The target was the delta subunit of 2-oxoglutarate ferredoxin oxidoreductase from Eubacteriales.

Target sequence: MANALAAPKAVHIVVREGWCKGCGICVALCPKEVLSLNGSGKVAVVNPDRCVGCGRCEIHCPDFAIGIEVKKQ

Starting antibody Fv, with each chain numbered sequentially: VH: QVQLVQSGGGLVQPGGSLRVSCAASGFTFSDHIMDWVRQAPGKGFEWVGRSLSKPRRYTTEYAASVRGRFTISRHTSEDLLYLELNTVKTEDTAVYFCARETFDPSPPKPIFEIIDIWGQGTMVTVSS VL: DIQMTQSPSSVSASVGDRVIITCRASQGVADLVAWYQQKPGRAPRLLIYDADNLESGVPSRFSGRGSGTEFTLTINSLQPEDFATYYCQQYRPKTLTFGGGTKVEIK

Backbone model:
Amino acid sequence: MANALAAPKAVHIVVREGWCKGCGICVALCPKEVLSLNGSGKVAVVNPDRCVGCGRCEIHCPDFAIGIEVKKQ
Amino acid sequence: QVQLVQSGGGLVQPGGSLRVSCAASGFTFSDHIMDWVRQAPGKGFEWVGRSLSKPRRYTTEYAASVRGRFTISRHTSEDLLYLELNTVKTEDTAVYFCARETFDPSPPKPIFEIIDIWGQGTMVTVSS
Amino acid sequence: DIQMTQSPSSVSASVGDRVIITCRASQGVADLVAWYQQKPGRAPRLLIYDADNLESGVPSRFSGRGSGTEFTLTINSLQPEDFATYYCQQYRPKTLTFGGGTKVEIK
Repeated sequence: MANALAAPKAVHIVVREGWCKGCGICVALCPKEVLSLNGSGKVAVVNPDRCVGCGRCEIHCPDFAIGIEVKKQ
Repeated sequence: QVQLVQSGGGLVQPGGSLRVSCAASGFTFSDHIMDWVRQAPGKGFEWVGRSLSKPRRYTTEYAASVRGRFTISRHTSEDLLYLELNTVKTEDTAVYFCARETFDPSPPKPIFEIIDIWGQGTMVTVSS
Repeated sequence: DIQMTQSPSSVSASVGDRVIITCRASQGVADLVAWYQQKPGRAPRLLIYDADNLESGVPSRFSGRGSGTEFTLTINSLQPEDFATYYCQQYRPKTLTFGGGTKVEIK
């Protein structure tokens, strides 16, 4: 594993595309390239298995368009 | 002029309560995540907790050492951040700092999470 | 929690010396590390953010390097106003943790 972040437990990424206004903050902040803007300019999950559950995207999304759920089981 | 000015603090008995206040000026208070960080005499820093920004409804998070005993809140019309210390222990003796995290959503490189402004600190002494 | 182990705990140095301070994170934190200077009785001052970015108004004799788990702060040509305690801090969500500090004292 070449990246500097700890491997995640089970992580579920919730996207509310209809709320997203396409600011790109979440894409720029993601350390693992999990997210991208799609053809409509809205957030999309492109590499879900890379997510480490850090929550940077969720915390700083002004539109509540992305959420991170870490599953205990 | 961006600044954080603290007040409150002082001496409190173990098991007691007190409030420390932090007045923000010179910036849009609601945009910034705000932190409390403490420094025991002669020691390093320990993060206490934070209040998220307005889009996150000022939701709070706490270090395990204080969770359930301390409460962080804001008086949003007055640009005040509070820390209420309850059920205090002698190990809570420290200088308490309020701190501002950066808020710069500008592309291509947003800047968040960095503490760039600190209050002057408020001493809390827990002693019988 | 991510622990930050800072070394040395203190260093005696003369004006003009090069001082190197290191921090090791218990887990990878990418470049999400800041460095602070604190003088007695004062609030900390931000020096470096994102491991190697110099904060505005901080002299260029300060520099940072590192990624992942190992980080350094270098003070080139130590000045009288640089005698202080220095702290690293990681800010990978959801917690913030600090190194134990390095006191830079006049020799």

All structures were predicted and all binding outcomes were inferred from them, so nothing here was measured.

The first candidate carried light R92L, which made predicted binding much stronger than in the starting design. Light Arg92, in CDR-L3, had no steady contact with the target, whereas the leucine packed against target Cys54. A nonpolar side chain probably suited this cysteine-bearing loop better than a long, charged one. This candidate became the template, the design on which further mutations were made.

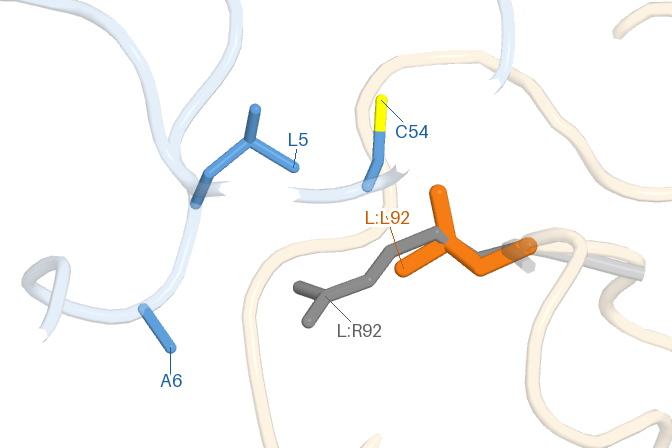
Light R92L, with the old side chain in gray, the new one in orange, and target Leu5, Ala6 and Cys54 in blue. In every panel, a dashed line is a polar contact in that particular model; the discussion ignores those that don't recur across predictions.

Light P93H was predicted to leave the binder holding the target less tightly. In the template, this CDR-L3 proline lay against target Arg56 and Ile59. The histidine found no lasting partner, and the binder shifted on the target. Proline may have contributed both a compact nonpolar surface and a restraint on the shape of the loop. The template kept it.

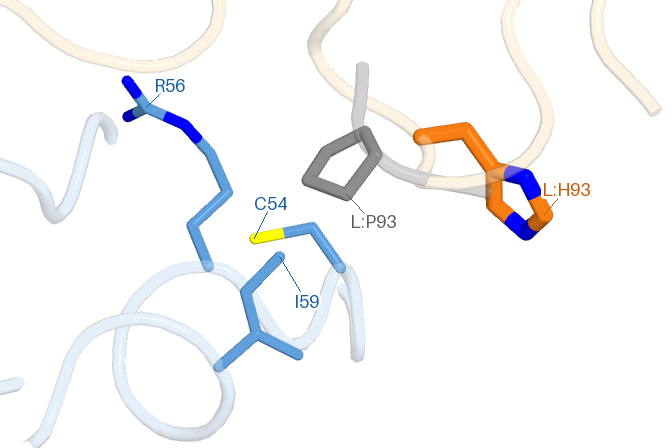
Light P93H, shown with target Cys54, Arg56 and Ile59.

The light L32Q candidate was expected to show weaker binding than the template. Light Leu32, in CDR-L1, rested against target Arg56, and glutamine replaced that packing with a hydrogen bond to the same residue. A polar group gives up bonds to water when it bonds to a partner, so the new interaction may not have repaid the lost nonpolar contact. The mutation was dropped.

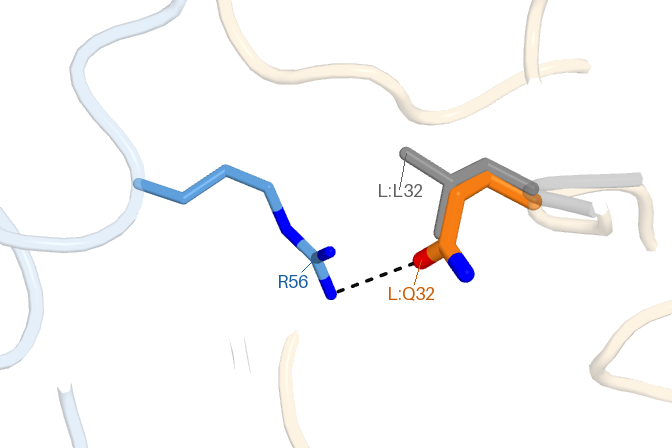
Light L32Q beside target Arg56.

In this binder, light K94Y did not appreciably alter predicted binding. The CDR-L3 lysine only grazed target Gly53 and Cys54, while the tyrosine packed against target Gly55 and Ile59 and formed a hydrogen bond to Glu58. The contacts did not explain why these additions brought no gain. Lysine stayed in the template.

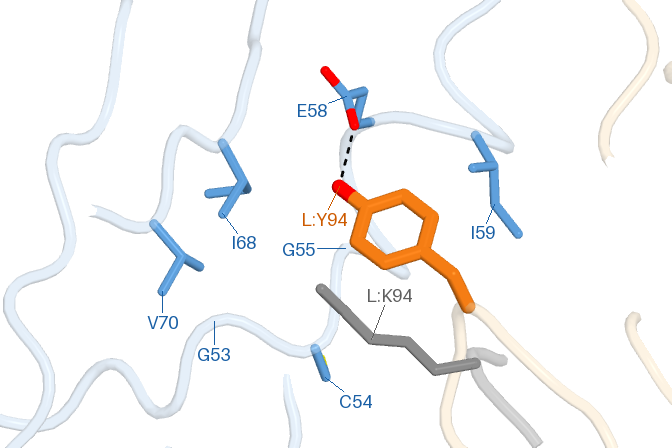
Light K94Y among target residues including Gly53, Cys54, Gly55, Glu58 and Ile59.

Heavy P110L made computed binding much weaker. Heavy Pro110, in CDR-H3, sat against the helical target residues Ile25 and Ala28, and with leucine in its place the binder could not be positioned reliably. Since leucine is also nonpolar, the loss probably reflected the shape of the proline ring or its hold on the backbone. The template was unchanged.

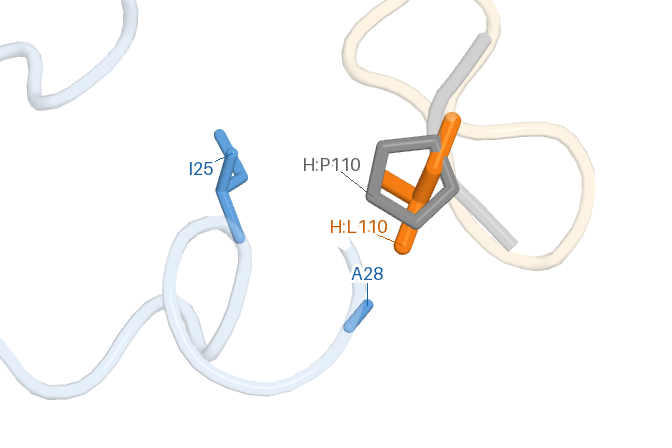
Heavy P110L, shown with target Ile25 and Ala28.

Light L32I left the binder gripping the target more tightly, according to the prediction. Isoleucine preserved the packing that leucine had made against target Arg56 and also reached target Pro31. The two side chains are equal in size but branch at different carbons, so the gain may have come from a small difference in fit. The mutation was carried into the template.

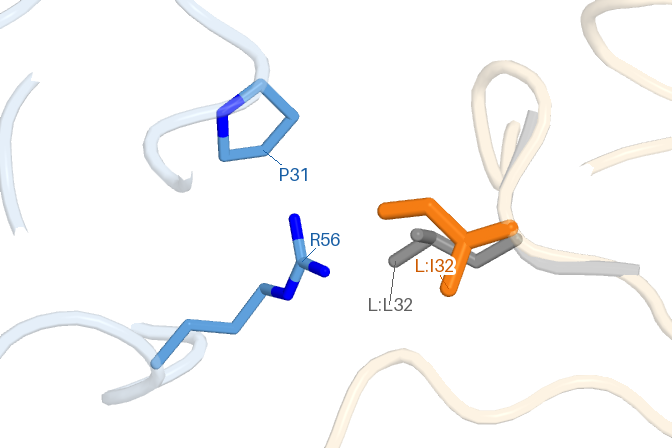
Light L32I beside target Pro31 and Arg56.

The light T95P candidate was predicted to show stronger binding than the template. Neither threonine nor proline at this CDR-L3 position made a steady contact with the target. Elsewhere, packing was lost between heavy Leu52 and target Ile59, heavy Pro55 and target Pro62, and heavy Arg57 and target Phe64. The contacts therefore did not account for the gain, although proline may have stiffened the loop in a useful shape. This candidate became the template.

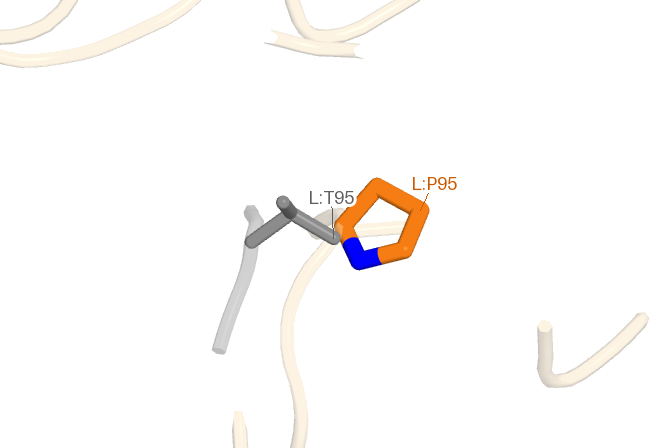
Light T95P, with no target residue near enough to be drawn.

In this binder, heavy P105G sharply reduced modelled binding. The CDR-H3 proline only brushed target Ile25, yet the glycine candidate had no dependable placement on the target. So slight a contact was unlikely to explain the loss alone. Exchanging the most restricted backbone for the most flexible one may have loosened the loop that presented heavy Pro110, Phe112 and Glu113. Proline was retained.

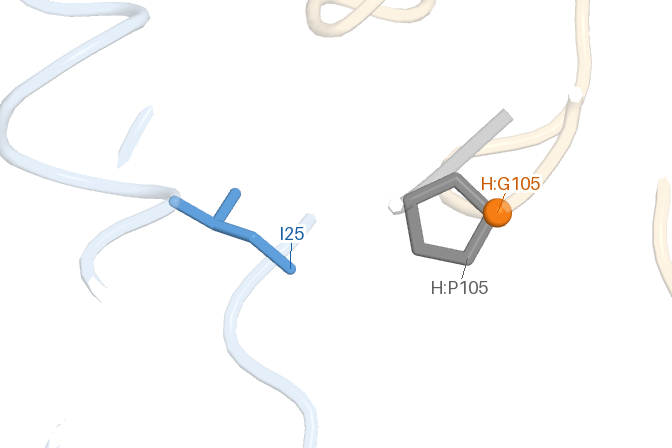
Heavy P105G laid onto the template's pose, with target Ile25.

Heavy F112N made predicted binding far weaker. The ring of heavy Phe112, in CDR-H3, lay against target Leu29 and His60, bridging two helical stretches. With asparagine, no convincing bound arrangement emerged. A small polar amide presumably could not replace the broad nonpolar face of the ring, and the template kept phenylalanine.

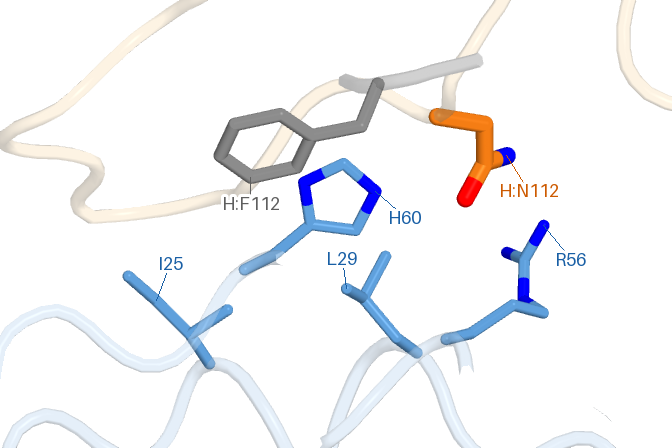
Heavy F112N laid onto the template's pose, with target Ile25, Leu29, Arg56 and His60.

Heavy I33R was expected to leave the binder less tightly bound. The CDR-H1 isoleucine made only glancing contact with target Ile59 and His60, whereas the arginine packed against His60. That closer contact did not explain the decline. One possibility was the cost of bringing a positive charge into a site that already held target Arg56. The mutation was not kept.

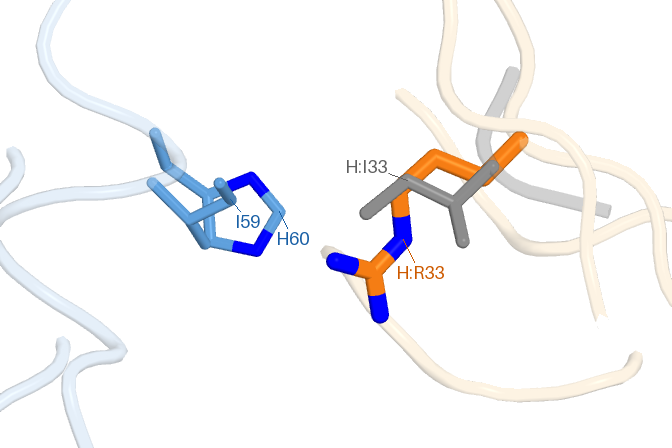
Heavy I33R beside target Ile59 and His60.

The light I32L candidate showed computed binding on par with the template. Restoring the original leucine preserved the packing against target Arg56 and gave up the contact with target Pro31. Isoleucine had been favored earlier, before light Pro95 was present, so its advantage may have been modest or dependent on its surroundings, and reaching Pro31 from here appeared dispensable. Isoleucine remained in the template.

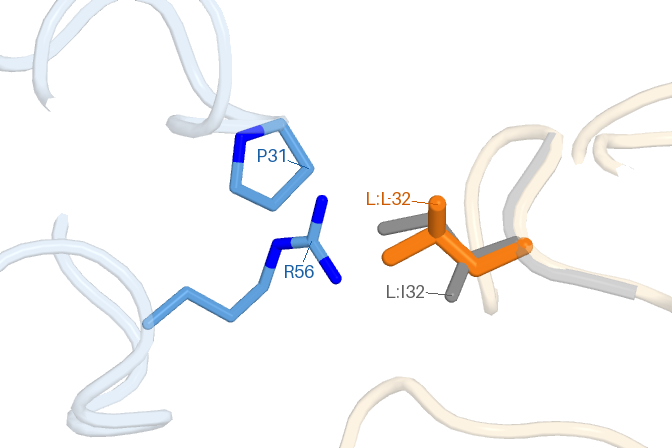
Light I32L, shown with target Pro31 and Arg56.

In this binder, light L92Y reduced predicted binding. By this stage light Leu92 packed against both Pro31 and Cys54 of the target. Tyrosine kept those partners and also reached target Lys32 and Arg56, so touching more of the target was not enough. Its rigid ring and polar hydroxyl may have fitted the site less comfortably than leucine, which was retained.

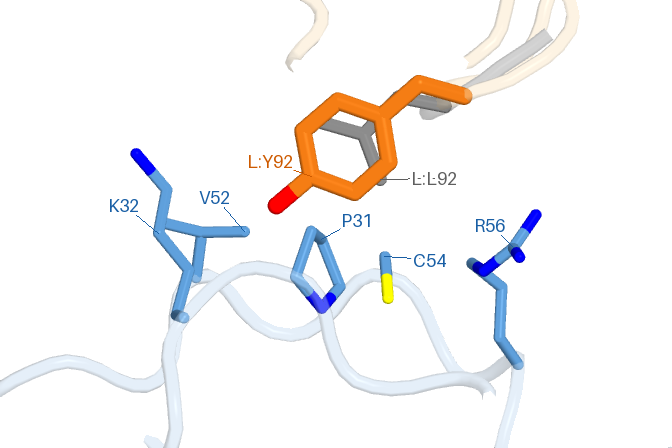
Light L92Y among target Pro31, Lys32, Val52, Cys54 and Arg56.

Light Q27T made no clear difference to modelled binding. The CDR-L1 glutamine lay against target Leu5, near the target's N terminus, and the shorter threonine made no persistent contact. This suggested that the glutamine's packing contributed little. With nothing gained, the template stayed as it was.

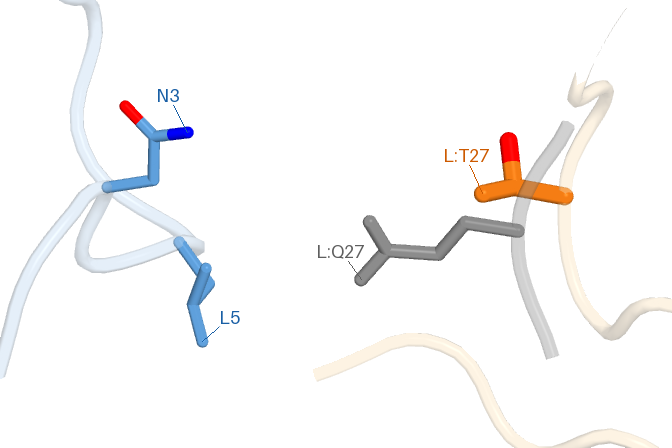
Light Q27T beside target Asn3 and Leu5.

Light Y91S left the binder with a looser predicted hold on the target. The CDR-L3 tyrosine only skimmed target Arg56, and the serine had no stable contact at all. Light Ile32 also lost its packing against target Pro31. The aromatic ring may therefore have mattered mainly as a support for the neighboring light-chain residues. Tyrosine was kept.

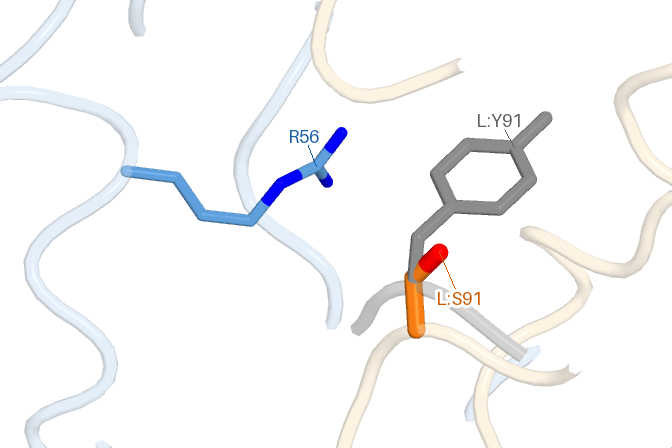
Light Y91S, shown with target Arg56.

The heavy P110W candidate was expected to bind more weakly than the template. Tryptophan packed against target Ile25 and Ala28, as proline had, so a change of partners could not explain the result. The loss was milder than with the smaller leucine, which argued against bulk as the sole cause. Both results were consistent with a role for proline in shaping CDR-H3, and it stayed in the template.

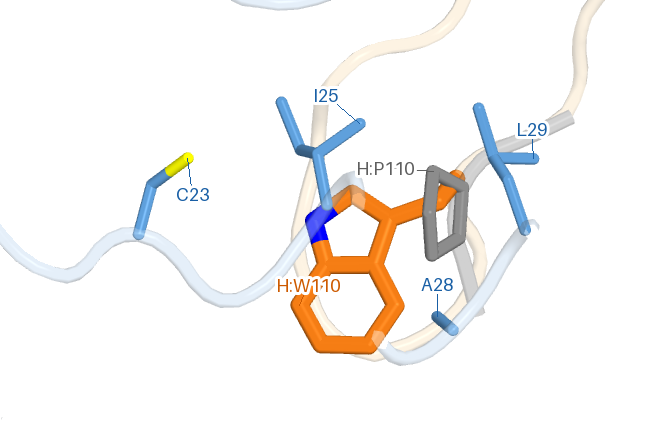
Heavy P110W among target Cys23, Ile25, Ala28 and Leu29.

In this binder, light L92I lowered computed binding. Isoleucine still touched target Pro31 but lost the contact that leucine had made with target Cys54, and light Ile32 no longer packed against Pro31. Branching closer to the backbone probably put the nonpolar bulk in a less useful place. Taken with arginine and tyrosine, this suggested that the position was sensitive to shape as well as polarity. The template kept leucine.

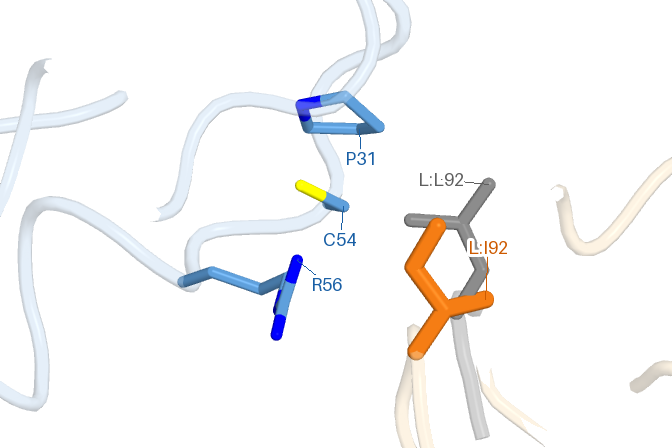
Light L92I beside target Pro31, Cys54 and Arg56.

Heavy P108Y made predicted binding much weaker. This CDR-H3 proline had only marginal contact with target Ala28, but the tyrosine candidate could not be placed on the target with any certainty. The mutation may have changed the turn of the loop or introduced a ring too large for the space, and the contacts could not distinguish the two. It was discarded.

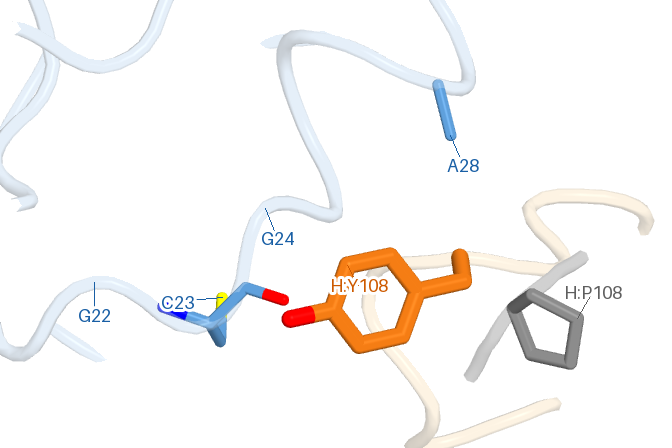
Heavy P108Y laid onto the template's pose, with target Gly22, Cys23, Gly24 and Ala28.

Heavy R56T was predicted to leave the binder attached less tightly. Heavy Arg56, in CDR-H2, formed hydrogen bonds to the backbone of target Glu58 and Cys61 and lay against target Ile59 and Phe64. Threonine maintained no contact, probably because it was too short to reach the carbonyl groups that arginine could bond to. New packing between heavy Pro55 and target Phe64 did not make up the difference, and arginine was retained.

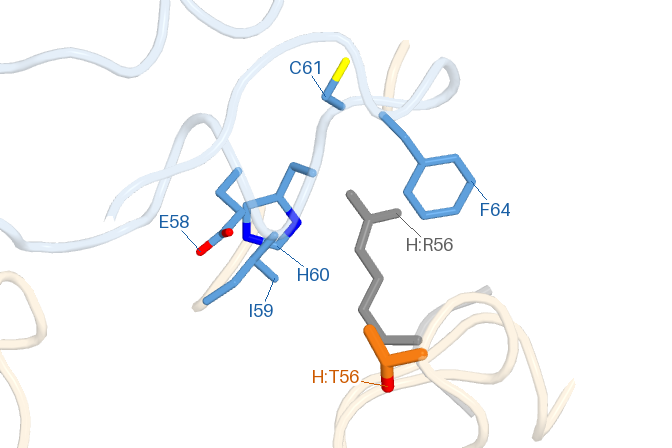
Heavy R56T among target Glu58, Ile59, His60, Cys61 and Phe64.

The best design overall carried light R92L, L32I and T95P with an unchanged heavy chain. Its predicted binding was much stronger than that of the starting design, although its interface was modelled with only moderate confidence.

Final design: VH: QVQLVQSGGGLVQPGGSLRVSCAASGFTFSDHIMDWVRQAPGKGFEWVGRSLSKPRRYTTEYAASVRGRFTISRHTSEDLLYLELNTVKTEDTAVYFCARETFDPSPPKPIFEIIDIWGQGTMVTVSS VL: DIQMTQSPSSVSASVGDRVIITCRASQGVADIVAWYQQKPGRAPRLLIYDADNLESGVPSRFSGRGSGTEFTLTINSLQPEDFATYYCQQYLPKPLTFGGGTKVEIK

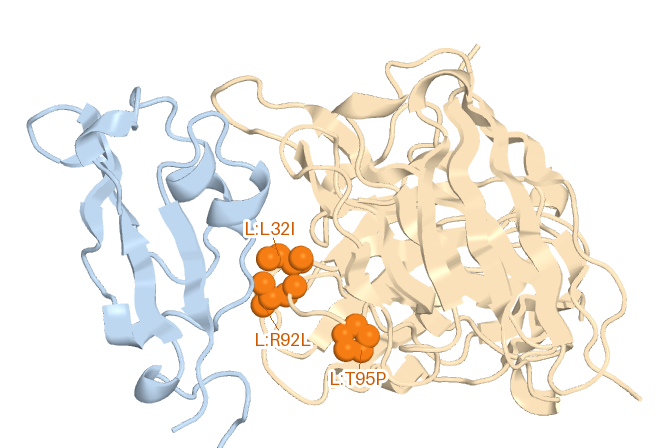
The whole final complex, with the target in pale blue, the binder in pale orange, and the side chains from light R92L, L32I and T95P as orange spheres.

On the heavy chain, the predictions favored a proline-rich CDR-H3 presenting nonpolar surfaces to the target's helices, with heavy Pro110 against target Ile25 and Ala28 and the aromatic heavy Phe112 against target Leu29 and His60. They also favored a long hydrogen-bond donor, heavy Arg56, reaching the backbone of target Glu58 and Cys61. The acidic heavy Glu113 formed a salt bridge with target Arg56 and a hydrogen bond to target His60, though no mutation tested its importance.

On the light chain, the predictions favored medium-sized aliphatic side chains: leucine at position 92 against target Pro31 and Cys54, which brought the largest gain, and isoleucine or leucine at position 32 against target Arg56. Proline was preferred at light position 93, which lay against target Leu5 in the final design, and at light position 95, which had no steady target contact.

The changes most strongly disfavored were heavy P105G, P108Y, P110L and F112N, which removed CDR-H3 prolines or the aromatic ring at position 112. The predictions also argued against glutamine at light 32, serine at light 91, tyrosine or isoleucine at light 92, and arginine at heavy 33. Extra contacts alone were a poor guide to predicted binding, which appeared to depend more on well-fitting side chains and on preserving the shape of the loops that carried them.